Mutating a nanobody against a Bdellovibrionales MPN domain protein

The starting design is a 118-residue nanobody that rests its three binding loops (CDRs) and part of its framework against an MPN domain-containing protein from Bdellovibrionales. All structures and binding outcomes here are computed predictions, not measurements.

Target: MKNLSSPDSIYHHLLPHVSFEQEEFWVLAMTSHLDLIQQKCLFRGTVDHCLIHPRDIFRYALSVNATGIVLVHTHPSGLSTPSHEDILVTKDLVAAAKLMKIPIWDHIIFTSADYFSFKKKHLL

Starting design: QVQLVESGGGLVQAGGSLRLSCVVSGSISSFSVDGWYRQAPGKQRELVAAIISEGTTYYVDSVKGRFTISKDNAKKTVYLQMNSLKPEDTADYFCNLGRLGRGIKSVWGQGTQVTVSS

Numbering is sequential along each chain, and mutations are always in the binder. The binder's Tyr37, Asn96, Ser106 and Trp108 surround target His84. Its Val33, Leu47 and Tyr58 cover hydrophobic target residues Ile87, Leu88, Phe116 and Leu123, while its Asp61 forms a salt bridge with target Lys121.

Tyr58 in CDR2 lies against target Phe116 and Leu123. Does Tyr58 to Trp improve on the starting design? No, predicted binding declines. The candidate has no reliable placement, perhaps because the larger ring fits this patch poorly.

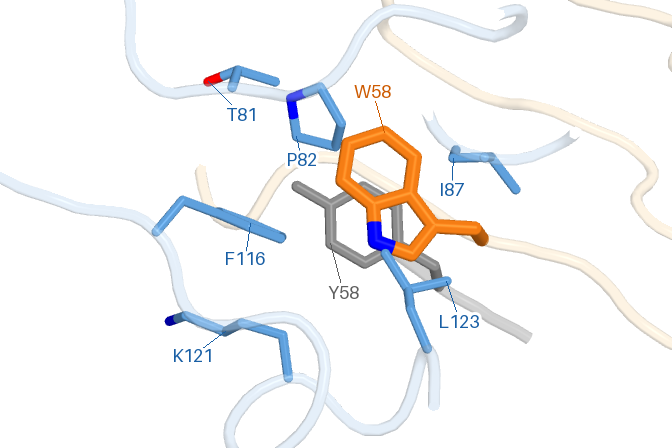
Tyr58 to Trp, with the old side chain gray, the new one orange, and target residues including Phe116 and Leu123 blue. Throughout, dashed lines are the polar contacts of just the one model drawn; the text counts only contacts that most of the models share.

Val33 in CDR1 touches target Ile87 and Leu88. Is the Val33 to Ser candidate going to bind worse? No, it is predicted to bind better and becomes the running best. Serine keeps only the Leu88 contact, and the pose shifts: backbone hydrogen bonds to target Lys91 disappear, while binder Tyr37 and Gln44 gain bonds to target His84 and Ser77, respectively. The smaller side chain may allow this resettling.

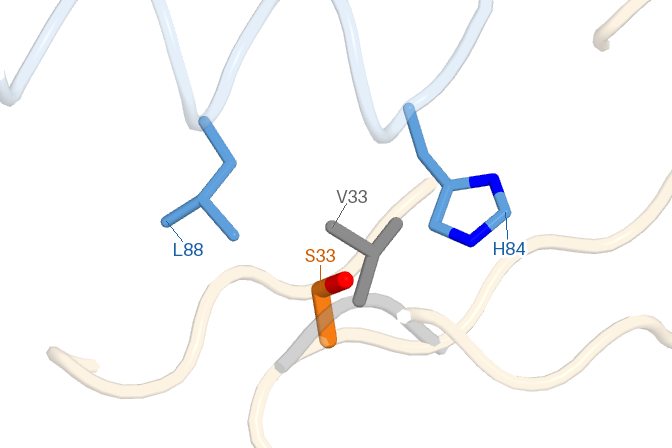
Val33 to Ser by target His84 and Leu88, with the old binder overlaid on the new pose.

Tyr58 now rests on target Ile87 and Leu123. Is Tyr58 to Glu neutral for binding? No, it is predicted to be highly detrimental. No dependable pose emerges, plausibly because a charged carboxylate cannot replace a ring against hydrophobic side chains.

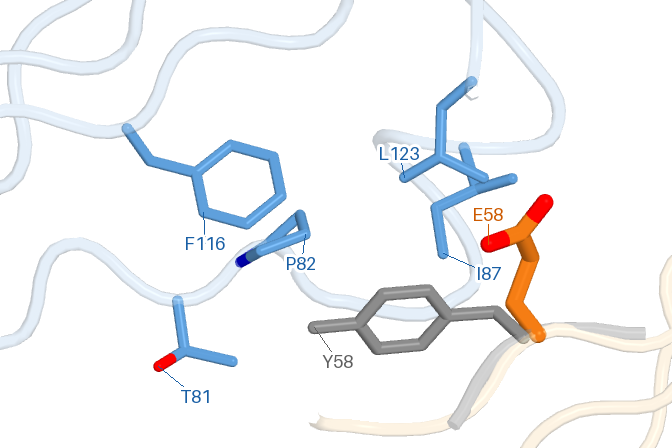
Tyr58 to Glu, overlaid on the earlier pose by target Ile87 and Leu123.

Gly101 in CDR3 has no lasting target contact. Compared with the running best, does Gly101 to Glu improve binding? Yes, predicted binding improves, and the mutation is kept. Glutamate makes no stable contact either, but binder Gln44 meets target Leu79, and the backbone of binder Leu97 hydrogen-bonds to target His84. The benefit may come indirectly, through loop shape.

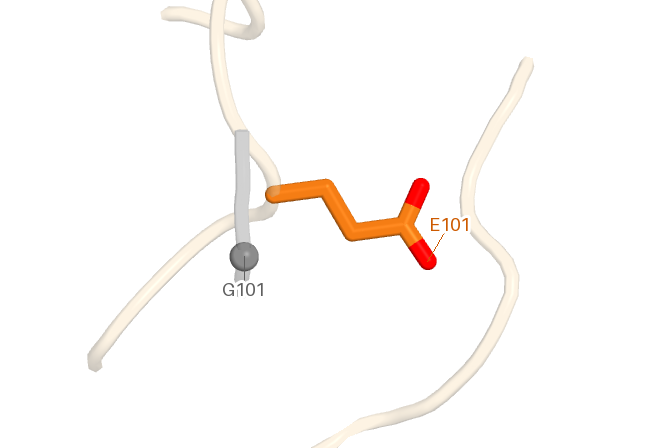
Gly101 to Glu, with no target residue near enough to show.

In CDR2, Ile52 touches target Ile87, Leu88 and Lys91, and Tyr58 touches target Ile87 and Leu123. In CDR3, Asn96 meets target His84. Will Ile52 to Pro, Tyr58 to Pro and Asn96 to Leu together weaken binding? Yes, the prediction is far worse. The binder cannot be placed reliably. Prolines may distort CDR2, but no single mutation can be blamed.

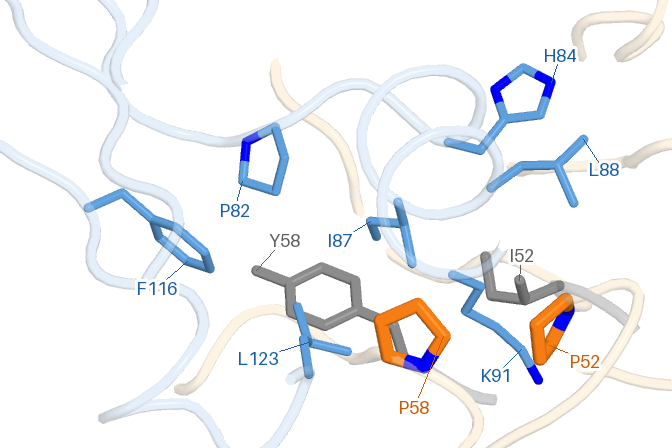
Ile52 to Pro and Tyr58 to Pro, overlaid on the earlier pose by target Ile87, Leu88 and Leu123.

Arg102 in CDR3 has no consistent target partner. Is Arg102 to Lys a neutral change? Yes, predicted binding is about equal, and the running best stands. Lysine also finds no regular partner, so exchanging these positive side chains probably alters little.

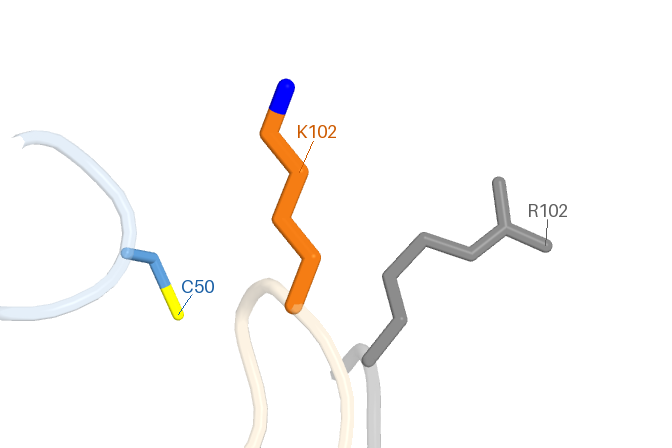
Arg102 to Lys near target Cys50, with the old binder overlaid on the new pose.

Ala50 in CDR2 sits against target His84. Does Ala50 to Glu improve binding? No, predicted binding falls sharply. The pose becomes uncertain, suggesting that a long, charged side chain crowds the histidine.

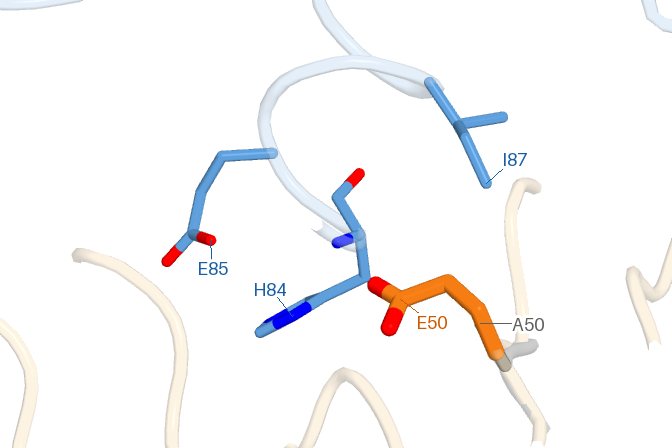
Ala50 to Glu, overlaid on the earlier pose by target His84, Glu85 and Ile87.

Ser32 in CDR1 grazes target Leu88, Thr56 in CDR2 hydrogen-bonds to target Lys91, and binder Arg102 still lacks a partner. Will a candidate with Ser32 to Ala, Thr56 to Leu and Arg102 to Lys bind worse? No, it is predicted to bind better, and all three carry forward. Ala32 still grazes target Leu88, Leu56 lies against target Lys91, and Lys102 reaches target Leu51. Leucine may suit the hydrocarbon stem of the target's lysine, though the credit belongs to the combination.

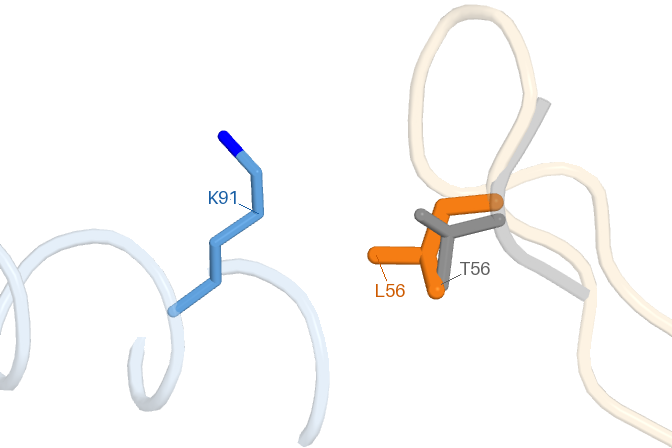
Thr56 to Leu beside target Lys91.

Ala50 now only brushes target His84. Is Ala50 to Ser neutral? No, it is strongly detrimental to predicted binding. Serine hydrogen-bonds to that histidine, but binder Tyr37 and Asn96 each lose a bond to it. The new bond may not repay those losses in this setting.

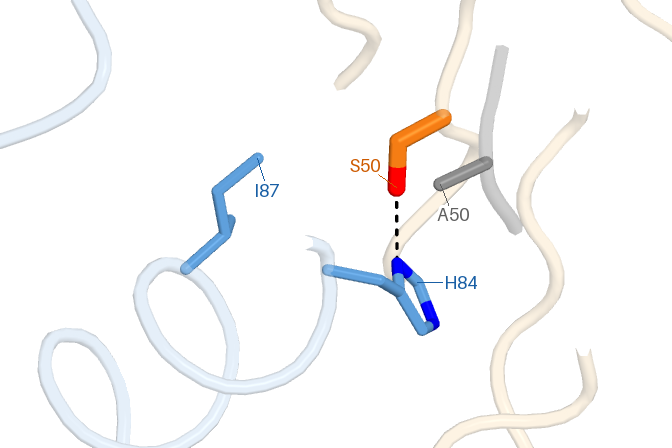
Ala50 to Ser beside target His84 and Ile87.

Tyr58 still contacts target Ile87 and Leu123. Does Tyr58 to Phe improve on the running best? No, predicted binding declines. Phenylalanine keeps both contacts, but binder Ile52 parts from target His84 and Leu88. The missing hydroxyl may help position the loop, although the contacts do not show how.

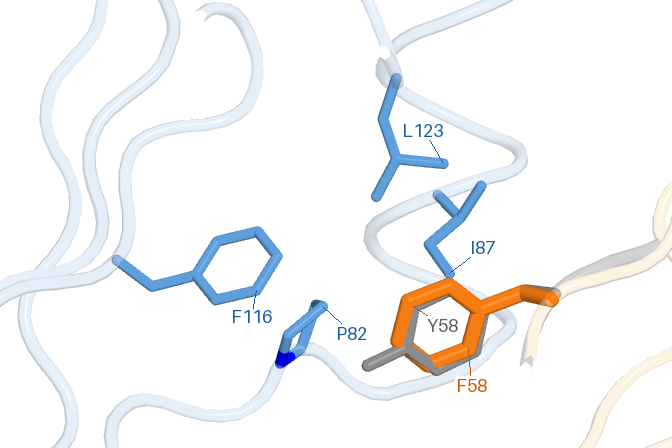
Tyr58 to Phe among target Pro82, Ile87, Phe116 and Leu123.

Leu100 in CDR3 lightly touches target Cys50. Is the Leu100 to Phe candidate going to bind worse? Yes, it is predicted to bind far worse. The ring finds no lasting partner, and binder Ile52 and Leu56 lose target contacts, so its bulk may disturb how the nanobody sits.

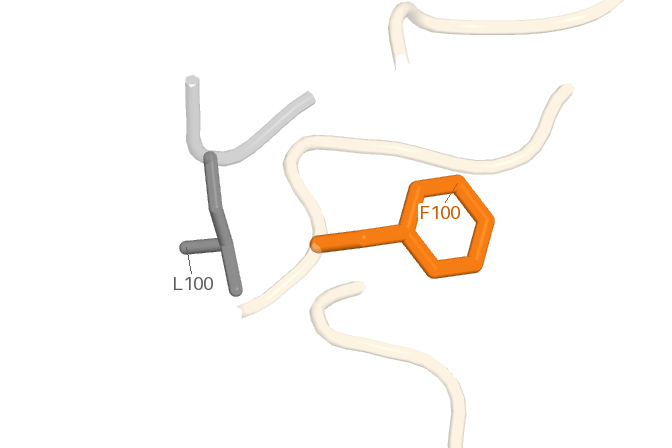
Leu100 to Phe, with the old binder overlaid on the new pose and no target residue close enough to draw.

Ala50 and Leu100 make only glancing contact with target His84 and Cys50, respectively. Is Ala50 to Ser with Leu100 to Lys a neutral change? No, it is predicted to be beneficial, giving a new running best. Binder Ser50 and Ser33 both hydrogen-bond to target His84, and binder Tyr58 gains target Pro82, while Lys100 has no stable contact. Since Ser50 alone does badly, lysine may permit an arrangement that suits the serine, but Lys100 is untested on its own.

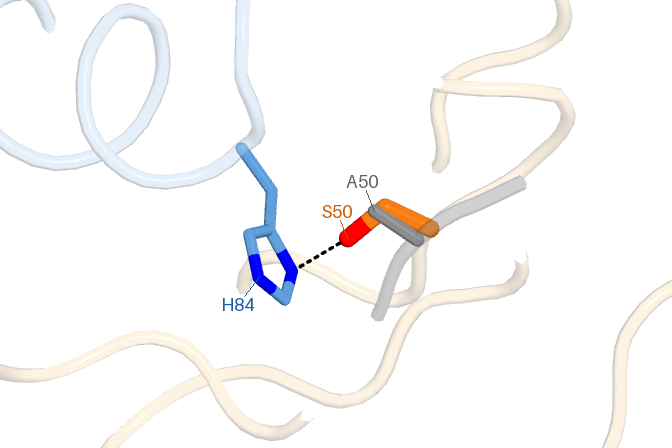
Ala50 to Ser beside target His84.

Ala32 now leans on target Leu88, and Ser33 bonds to target His84. Do Ala32 to Gly and Ser33 to Glu improve binding? No, predicted binding drops steeply. No trustworthy pose remains. Glycine may loosen CDR1 and glutamate may crowd the histidine, but their effects cannot be separated.

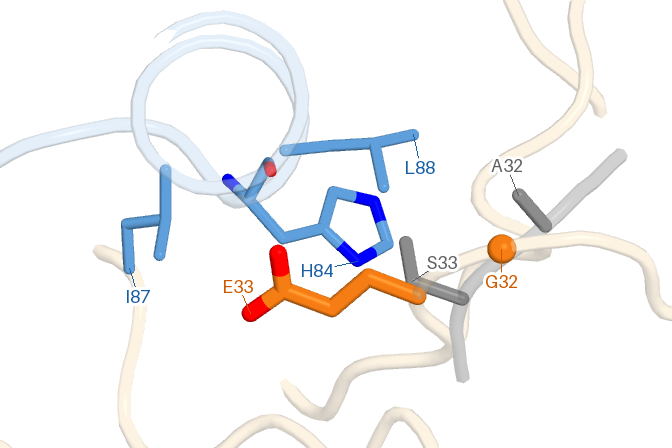
Ala32 to Gly and Ser33 to Glu, overlaid on the earlier pose by target His84 and Leu88.

Leu56 rests against target Lys91. Will the Leu56 to Ser candidate bind worse? Yes, far worse in the prediction. Its placement is unreliable, which suggests that the short, polar serine cannot replace leucine's nonpolar contact.

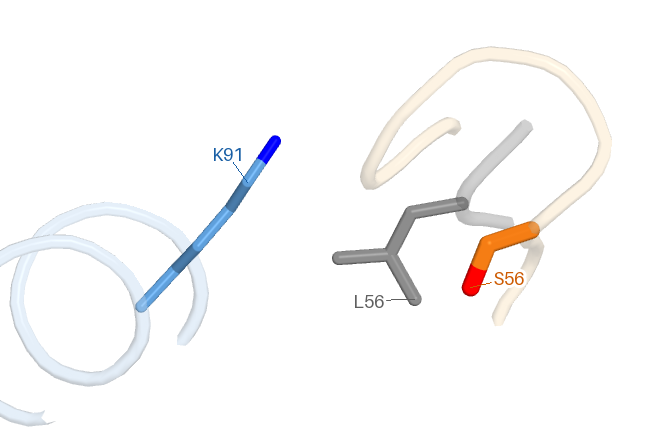
Leu56 to Ser beside target Lys91.

Ala32 touches target Leu88, Ser33 bonds to target His84, and Tyr58 covers target Pro82, Ile87 and Leu123. Are Ala32 to Arg, Ser33 to Asn and Tyr58 to Trp together neutral? No, they are predicted to be very detrimental. Arg32 adds a salt bridge with target Asp92 and Trp58 reaches target Phe116, yet binder Ile52 and Asn96 lose interactions with target His84. The larger residues may collectively displace more valuable contacts.

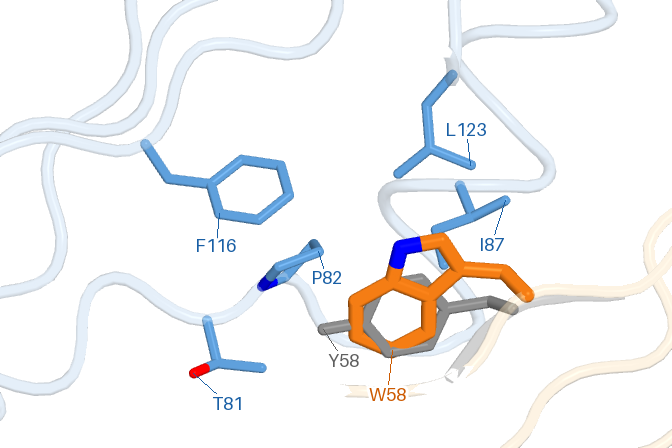
Tyr58 to Trp among target Pro82, Ile87, Phe116 and Leu123.

The best design overall carries Ser32 to Ala, Val33 to Ser, Ala50 to Ser, Thr56 to Leu, Leu100 to Lys, Gly101 to Glu and Arg102 to Lys. It is predicted to bind far better than the start, with a confidently modelled interface.

Final design: QVQLVESGGGLVQAGGSLRLSCVVSGSISSFASDGWYRQAPGKQRELVASIISEGLTYYVDSVKGRFTISKDNAKKTVYLQMNSLKPEDTADYFCNLGRKEKGIKSVWGQGTQVTVSS

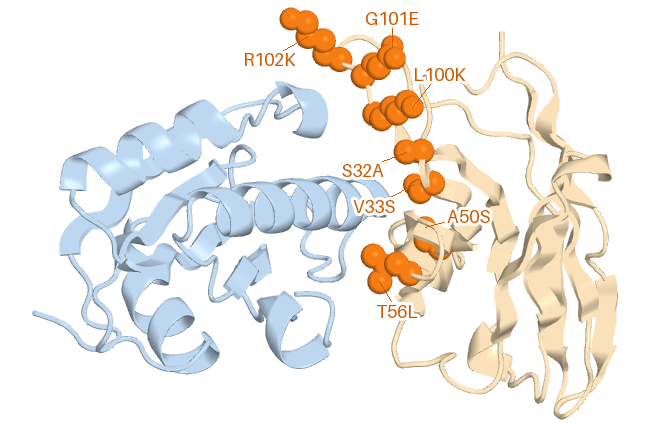
The whole final complex, with the target pale blue, the binder pale orange and mutated side chains as orange spheres.

The predictions favor a binder that encloses target His84 in hydrogen bonds, here from Ser33, Tyr37, Ser50, Asn96 and the Gly98 backbone. Around this center they favor nonpolar contact: Ile52 on target Ile87 and Leu88, Leu56 on target Lys91, and Tyr58 on target Pro82, Ile87 and Leu123. Binder Asp61 and Arg99 add salt bridges with target Lys121 and Glu85, though neither is tested by mutation.

The predictions disfavor Trp, Phe or Glu at binder position 58, glutamate at 50, serine at 56 and phenylalanine at 100. Serine at 50 is favored only alongside Lys100, so a new contact is best judged together with what it displaces, especially around target His84.